Side-chain replacements in a minibinder against RimM

The starting design is an 89-residue minibinder against ribosome maturation factor RimM from Spirochaetota.

Target: MDLIAIGKIRTSHGIKGFVKVVSFSGETDHFYDLEKIILKSDRQERESVIEEVKPLGDSVILKIAGIDSPEKAKTLAGMEILVPRDNAAPLNEGEYYHADLVQCSLRYDGEIIGRVKSIIEGGGGELFEVELNSGESVLIPFRDEFIGDISIDGKLIELKEKWILG

Starting design: QFAEVKVILELFKIRGRGGGKDLEKEARELLELLMEILEMLREEDLSEEEREELRELFREISKEYKKLAFALLKNGHFKKIKNYKIKFR

Folding the sequences together gives this model.
Amino acid sequence: MDLIAIGKIRTSHGIKGFVKVVSFSGETDHFYDLEKIILKSDRQERESVIEEVKPLGDSVILKIAGIDSPEKAKTLAGMEILVPRDNAAPLNEGEYYHADLVQCSLRYDGEIIGRVKSIIEGGGGELFEVELNSGESVLIPFRDEFIGDISIDGKLIELKEKWILG
Amino acid sequence: QFAEVKVILELFKIRGRGGGKDLEKEARELLELLMEILEMLREEDLSEEEREELRELFREISKEYKKLAFALLKNGHFKKIKNYKIKFR
């Protein structure tokens, strides 16, 4: 099951055990349809059930089953909220989930040449850090000049220009 | 235009190791240079010789950027992208 992190629990809210959330997409509508979620930290991962979602300013607060006090809510601080792809914020035209892109290999002229290791943001746009088959890493701008077809199902990104490989 | 990019790169090579505490600023400047080279390759009618020279500059600047990005990751200043959705441009 492919899970996508859609937000992070910040802190408790109120006396009944609500938790404040930071949405990773900045959008909140997809939170209101959630029933089951995965809460994850470095040391643990647990399935949880959402009982209630309410707006709070530009974000949301969640009531999670079994979390009925500020003390219990505070234990969740820092945990990421993971959901199946169908429950994540929808993609607009030309958008991709970060989680999908970092699973892709690069192909040039029919040959797998490397894989996406990470995605780096600078002030001018996103760059793929690509680990070549040799083990050396290169930076490839996430731009039409270099990146062709992207197949998320195939975990494959086509490269248009070989010279950028160095 | 690309003569200016070459001058800026040479200045970074001379100075880049000496500005340890401003590594984040240097990385941003190198990334801006990378993006400028891409725009030159897109928008100008260039000879094949000029295109190859810009490609070589891109490769050199990318090497310098990679060195700085690695340092910034170790220092906790540079972060992998946290954007949930990434727009293809």

The binder's second and third helices lie against target I120, L127, L139, P141, F146 and W163, with binder E39 and R42 forming salt bridges to target R143 and E145. Its tail runs alongside target G94 to H98, pairing backbone with backbone. All structures and outcomes here are computational predictions, untested by experiment. Each mutant is compared with the parent, meaning the best design so far, and replacements always refer to the binder.

1. Y84->F makes an equivalent predicted binder of the target. Removing the hydroxyl costs the hydrogen bond to the backbone of target A89, but the ring still rests on target I4, I6, F24, S25 and Y97, and the backbone still pairs with H98. The hydroxyl seems dispensable, and the parent stays.

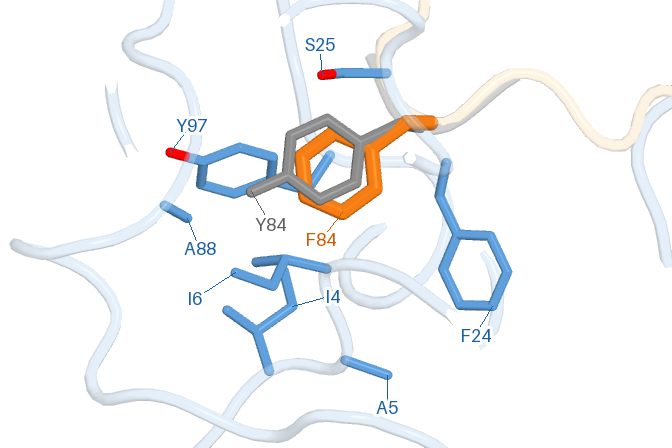
Y84->F near target F24, S25 and Y97, with the old side chain gray, the new one orange and target residues blue. Dashes in these pictures mark polar contacts in a single prediction; a bond that most other predictions lack is treated as absent in the text.

2. With R55->K + L73->R + H77->M, the binder is expected to bind much more strongly. K55 lies against target W163 as arginine did, and position 77 remains without a steady contact. R73 forms a salt bridge with target E129, where leucine made no lasting contact. Elsewhere, binder N83 gains a hydrogen bond to target E126, while binder I81 loses its backbone pairing with target I119. The new charge pair is a plausible cause, although no replacement is isolated. This mutant becomes the parent.

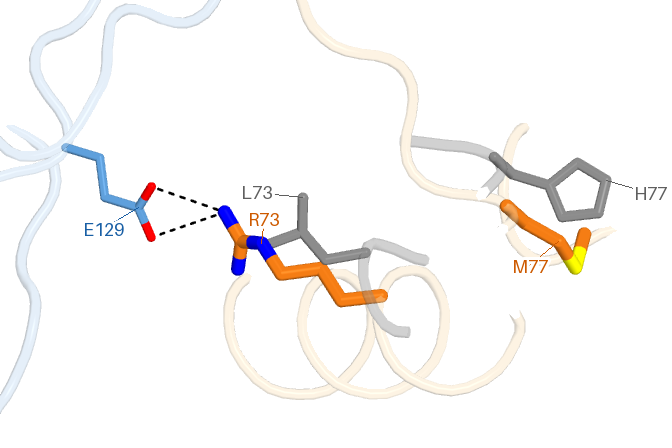
L73->R and H77->M with target E129, the old binder superposed on the new pose.

3. With F58->Y in place, the target is predicted to be engaged about as well as by the parent. The ring keeps target W163 and I164 and trades packing on P141 for a hydrogen bond to the L139 backbone, while binder L38 loses touch with target R143. Gains and losses may cancel, and F58 is retained.

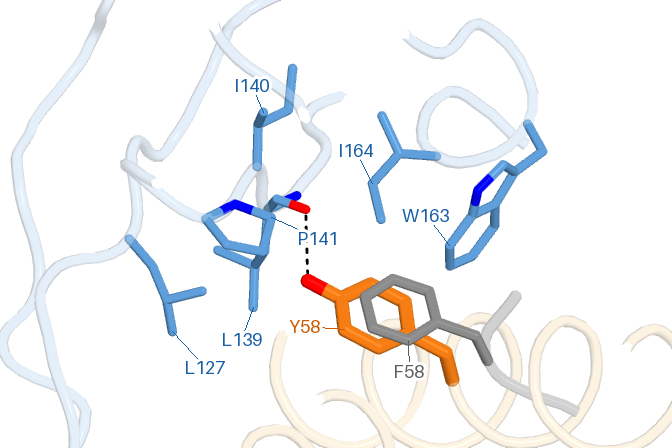
F58->Y among target L139, P141, W163 and I164.

4. R28->W + R42->F + F88->W is a heavy loser in predicted binding. W28 rests on target G122, whereas arginine only grazed E121. F42 lies against target E145 and F146 but cannot keep the salt bridge to E145. The larger W88 reaches target I150 and gives up Y96 and R143. Lost charge pairing or an ill-fitting ring could be responsible; none of the replacements is kept.

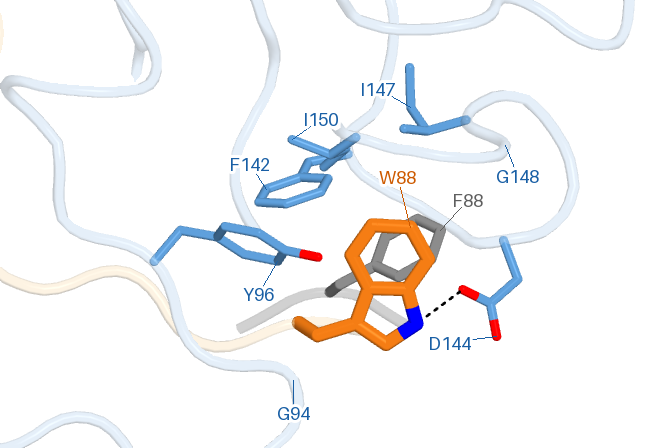
F88->W near target Y96, F142, I147 and I150.

5. Taken on its own, K80->F appears to disfavor predicted binding. The lysine has no steady target contact in the parent, and phenylalanine adds packing on target I120. The contacts do not explain the decline, and K80 stays.

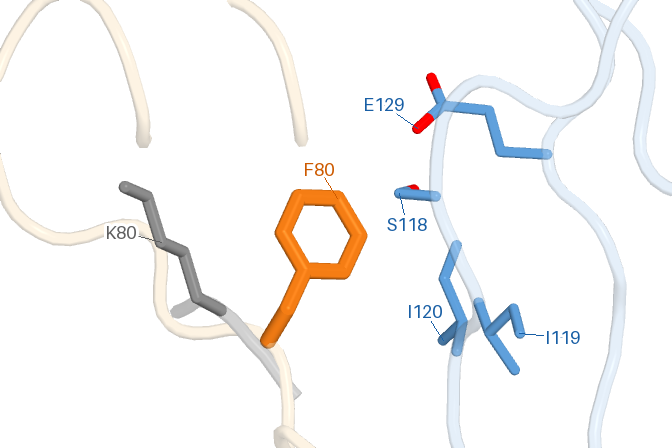
K80->F beside target S118, I119 and I120.

6. Relative to the parent, K82->H gives an equivalent binder in the prediction. The salt bridge to target E80 disappears, and histidine only brushes target H98. This loop charge pair probably contributes little, and the parent is unchanged.

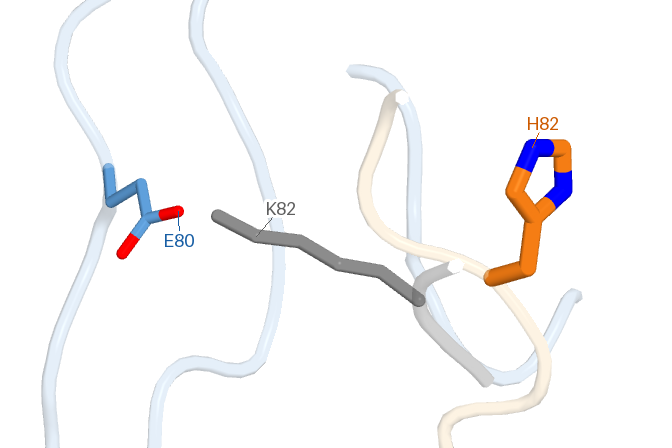
K82->H with target E80.

7. If the binder carries I81->L, it is expected to bind about as strongly. Both isomers rest on target E121, suggesting that the position of the side-chain branch matters little here. I81 is retained.

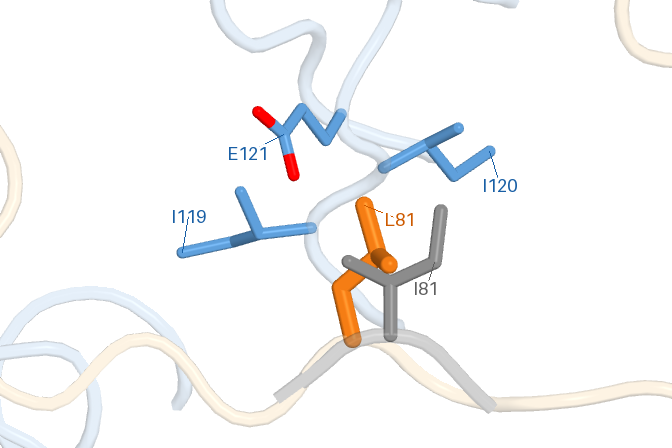
I81->L beside target I119, I120 and E121.

8. With K85->P in place, the modelled target is engaged worse than by the parent. Proline still touches target L91, E95 and Y97 and adds S25, but loses the salt bridges to E27 and E95 and the hydrogen bond to the P90 backbone. Binder N83 also loses its bond to target E126. Packing apparently cannot substitute for the lysine's amino group, so K85 stays.

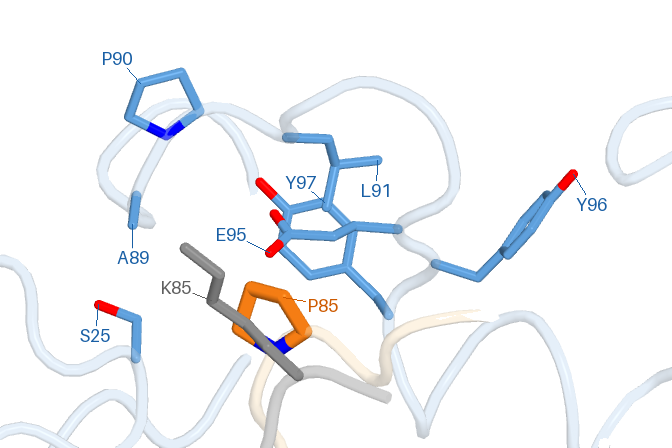
K85->P among target S25, P90, L91, E95 and Y97.

9. F88->E counts as a loser for predicted binding. Glutamate hydrogen-bonds to the backbone of target D144, and binder R89 gains bonds to the target backbone at G124 and F142. However, position 88 loses its packing on target Y96 and I147 and its backbone pairing with G94. This partly hydrophobic site seems to suit phenylalanine better than a carboxylate, and F88 is kept.

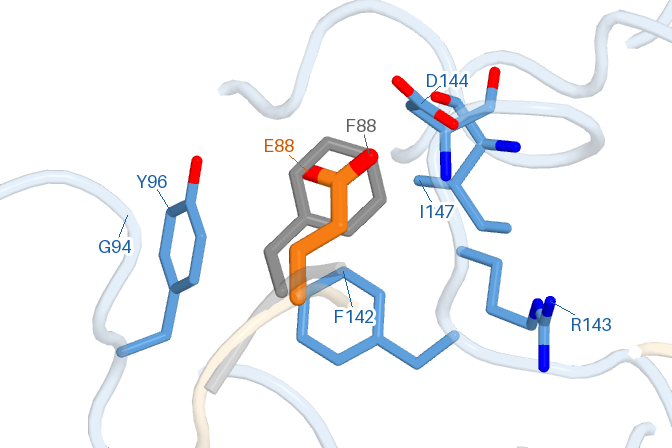
F88->E near target G94, Y96, F142, D144 and I147.

10. Taken together, E39->D + R42->A + K82->H appear to disfavor computed binding. D39 preserves the salt bridge to target R143, but A42 scarcely reaches target E145, and H82 exchanges target E80 for packing on H98. Binder F88 also slips off target Y96. Since K82->H is neutral alone, suspicion falls on the helix replacements, particularly the loss of R42. The parent stays.

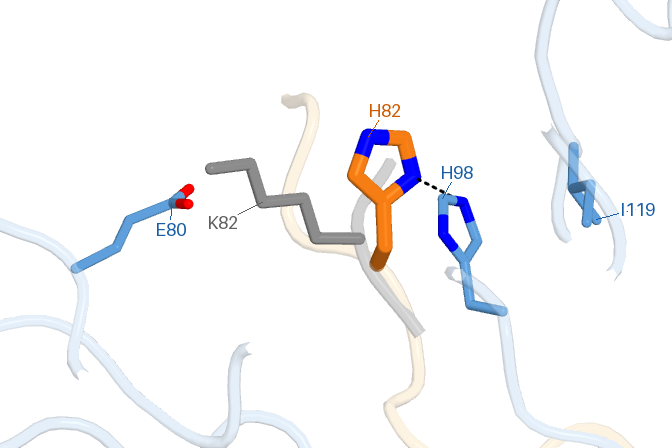
K82->H near target E80, H98 and I119.

11. Relative to the parent, K85->Q makes a much poorer predicted binder. Glutamine is long and polar but uncharged, and of the lysine's contacts it keeps only target L91. As with proline, losing the positive charge between target E27 and E95 is a likely cause. K85 is again retained.

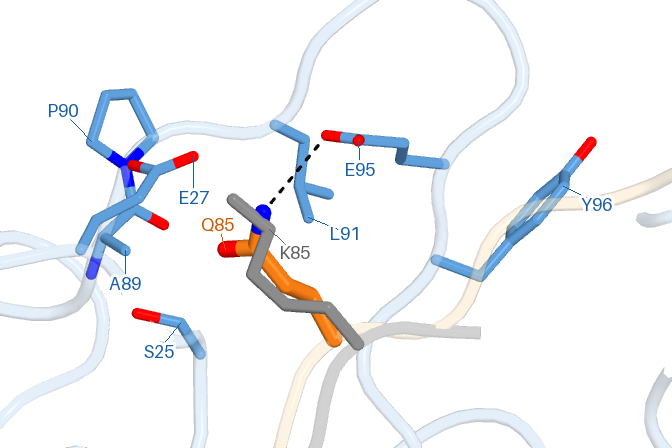
K85->Q near target E27, P90, L91 and E95.

12. With M35->F, the binder is expected to bind more strongly. Methionine touches only target G124 in the parent, whereas the ring covers G122, G124, G125 and L127. Glycines leave their backbone exposed, which probably offers a good resting surface for a flat aromatic group. This mutant becomes the parent.

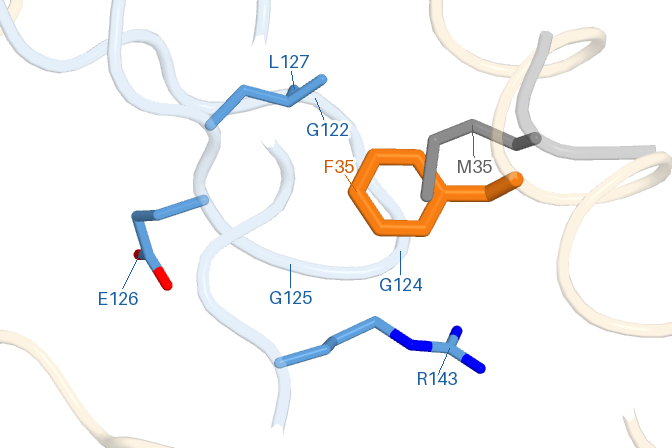
M35->F against target G122, G124, G125 and L127.

13. With L41->Y in place, predicted engagement of the target matches the parent's. Tyrosine keeps the packing on target W163 and adds a hydrogen bond to it, but binder R59 loses its own bond to that residue's backbone. The exchange may be roughly even, and L41 stays.

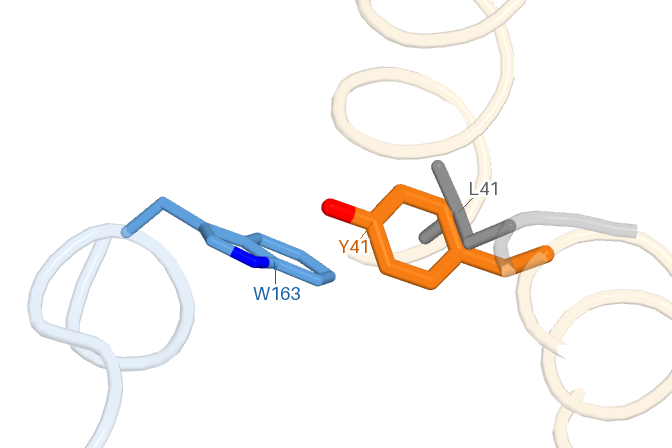
L41->Y beside target W163.

14. L38->K + L41->F + K55->N is a severe loser for predicted binding. The mutant cannot be placed reliably on the target, so its contacts are unknown. In the parent, L38 sits on target P141, R143 and F146, while L41 and K55 rest on W163. Lysine on a largely hydrophobic patch beside an arginine is a plausible fault, though not an isolated one. The parent stands.

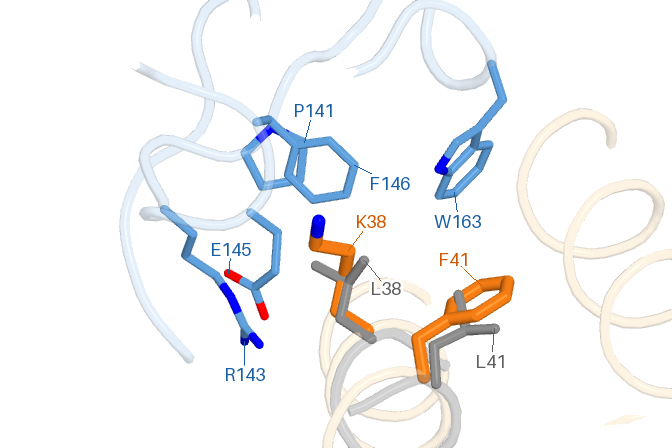
L38->K and L41->F near target P141, R143, F146 and W163, with the mutant superposed on the parent's pose.

15. On its own, Y84->V appears neutral for predicted binding. Valine keeps the contact with target F24 and the backbone pairing with H98, and adds S25. Together with the phenylalanine result, this suggests that the backbone matters more here than the ring. Y84 is retained.

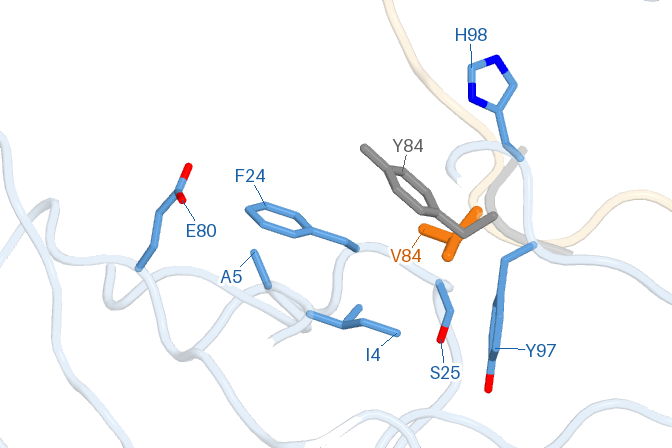
Y84->V near target F24, S25, Y97 and H98.

16. Relative to the parent, L38->E + R42->Y + K85->A makes a far poorer binder in the prediction. E38 pairs with target R143 but also approaches the like-charged E145. Y42 replaces the salt bridge to target E145 with packing, and A85 only skims target L91, Y96 and Y97. The earlier single replacements make losing K85 a likely contributor, and nothing is carried forward.

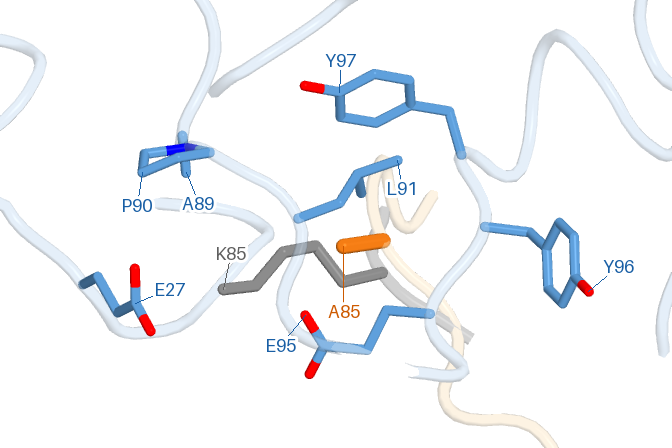
K85->A near target E27, L91, E95 and Y97.

17. If the binder carries F35->L + R42->E + K85->R, it is expected to bind far less strongly. L35 touches only target G124, E42 faces the like charge of target E145, and binder E39 loses its salt bridge to target R143. R85 preserves the lysine's polar contacts, so the helix replacements look more suspect, although arginine is not tested alone. The parent stays.

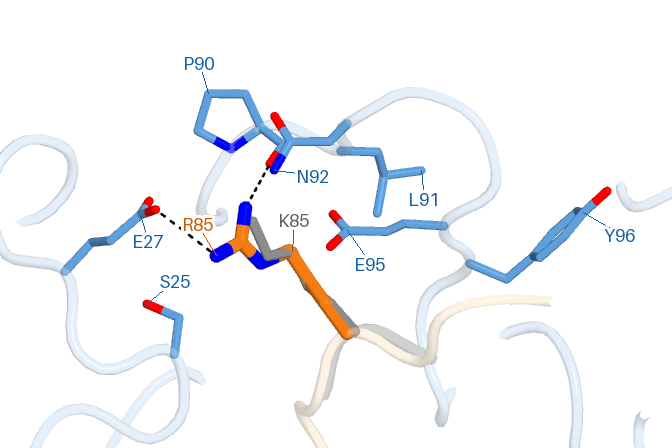
K85->R near target E27, P90, L91 and E95.

18. With K66->L in place, the target is predicted to be engaged better than by the parent. Leucine gives up a hydrogen bond to the backbone of target S137 and instead packs on E129, S137, V138 and L139. Binder L31, F35 and S62 also gain contact with target I120, R143 and L139, respectively, suggesting that the helices seat more snugly. The replacement is kept.

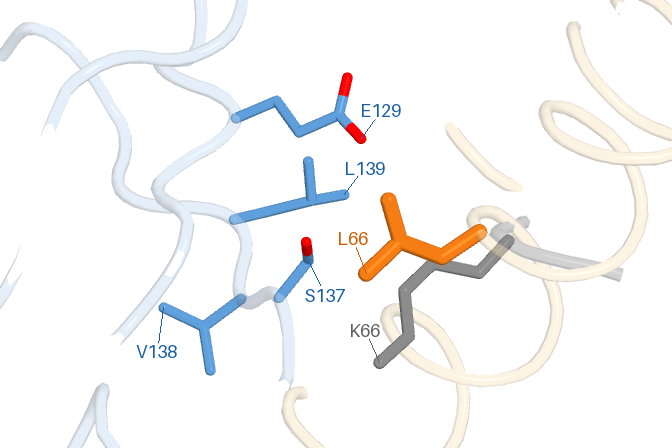
K66->L against target E129, S137, V138 and L139.

The best design overall carries M35->F + R55->K + K66->L + L73->R + H77->M. It is predicted to bind far better than the starting design, with a confidently modelled interface.

Final design: QFAEVKVILELFKIRGRGGGKDLEKEARELLELLFEILEMLREEDLSEEEREELKELFREISKEYLKLAFALRKNGMFKKIKNYKIKFR

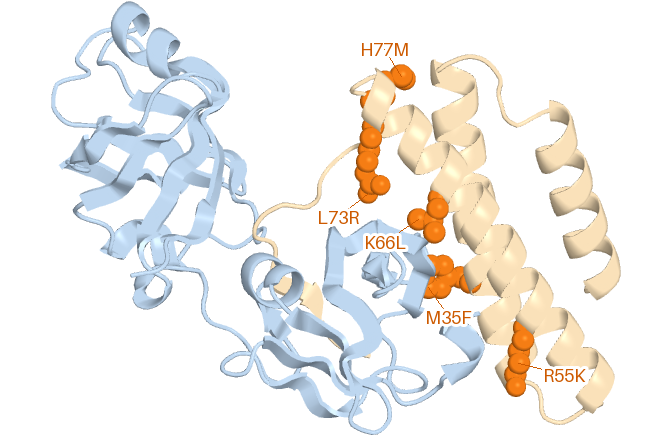
The final complex, with the target pale blue, the binder pale orange and side chains differing from the start shown as orange spheres.

Along the binder's helices, the predictions favor an aromatic ring at 35 over the target's glycine-rich stretch and leucine at 66 against target V138 and L139. Hydrophobic L38, L41 and F58 cover the surface from target P141 to W163, with tyrosine tolerated at 41 or 58. R73 opposite target E129 and R42 opposite target E145 look worth keeping, although the evidence comes only from combined replacements.

In the tail, the predictions favor backbone pairing with target G94, Y96 and H98, lysine at 85 between target E27 and E95, and phenylalanine at 88 against target F142 and I147. Positions 81, 82 and 84 tolerate the alternatives tried. The predictions argue against removing the charge at 85, placing glutamate at 88 or phenylalanine at 80 and, less certainly, introducing a charge at 38.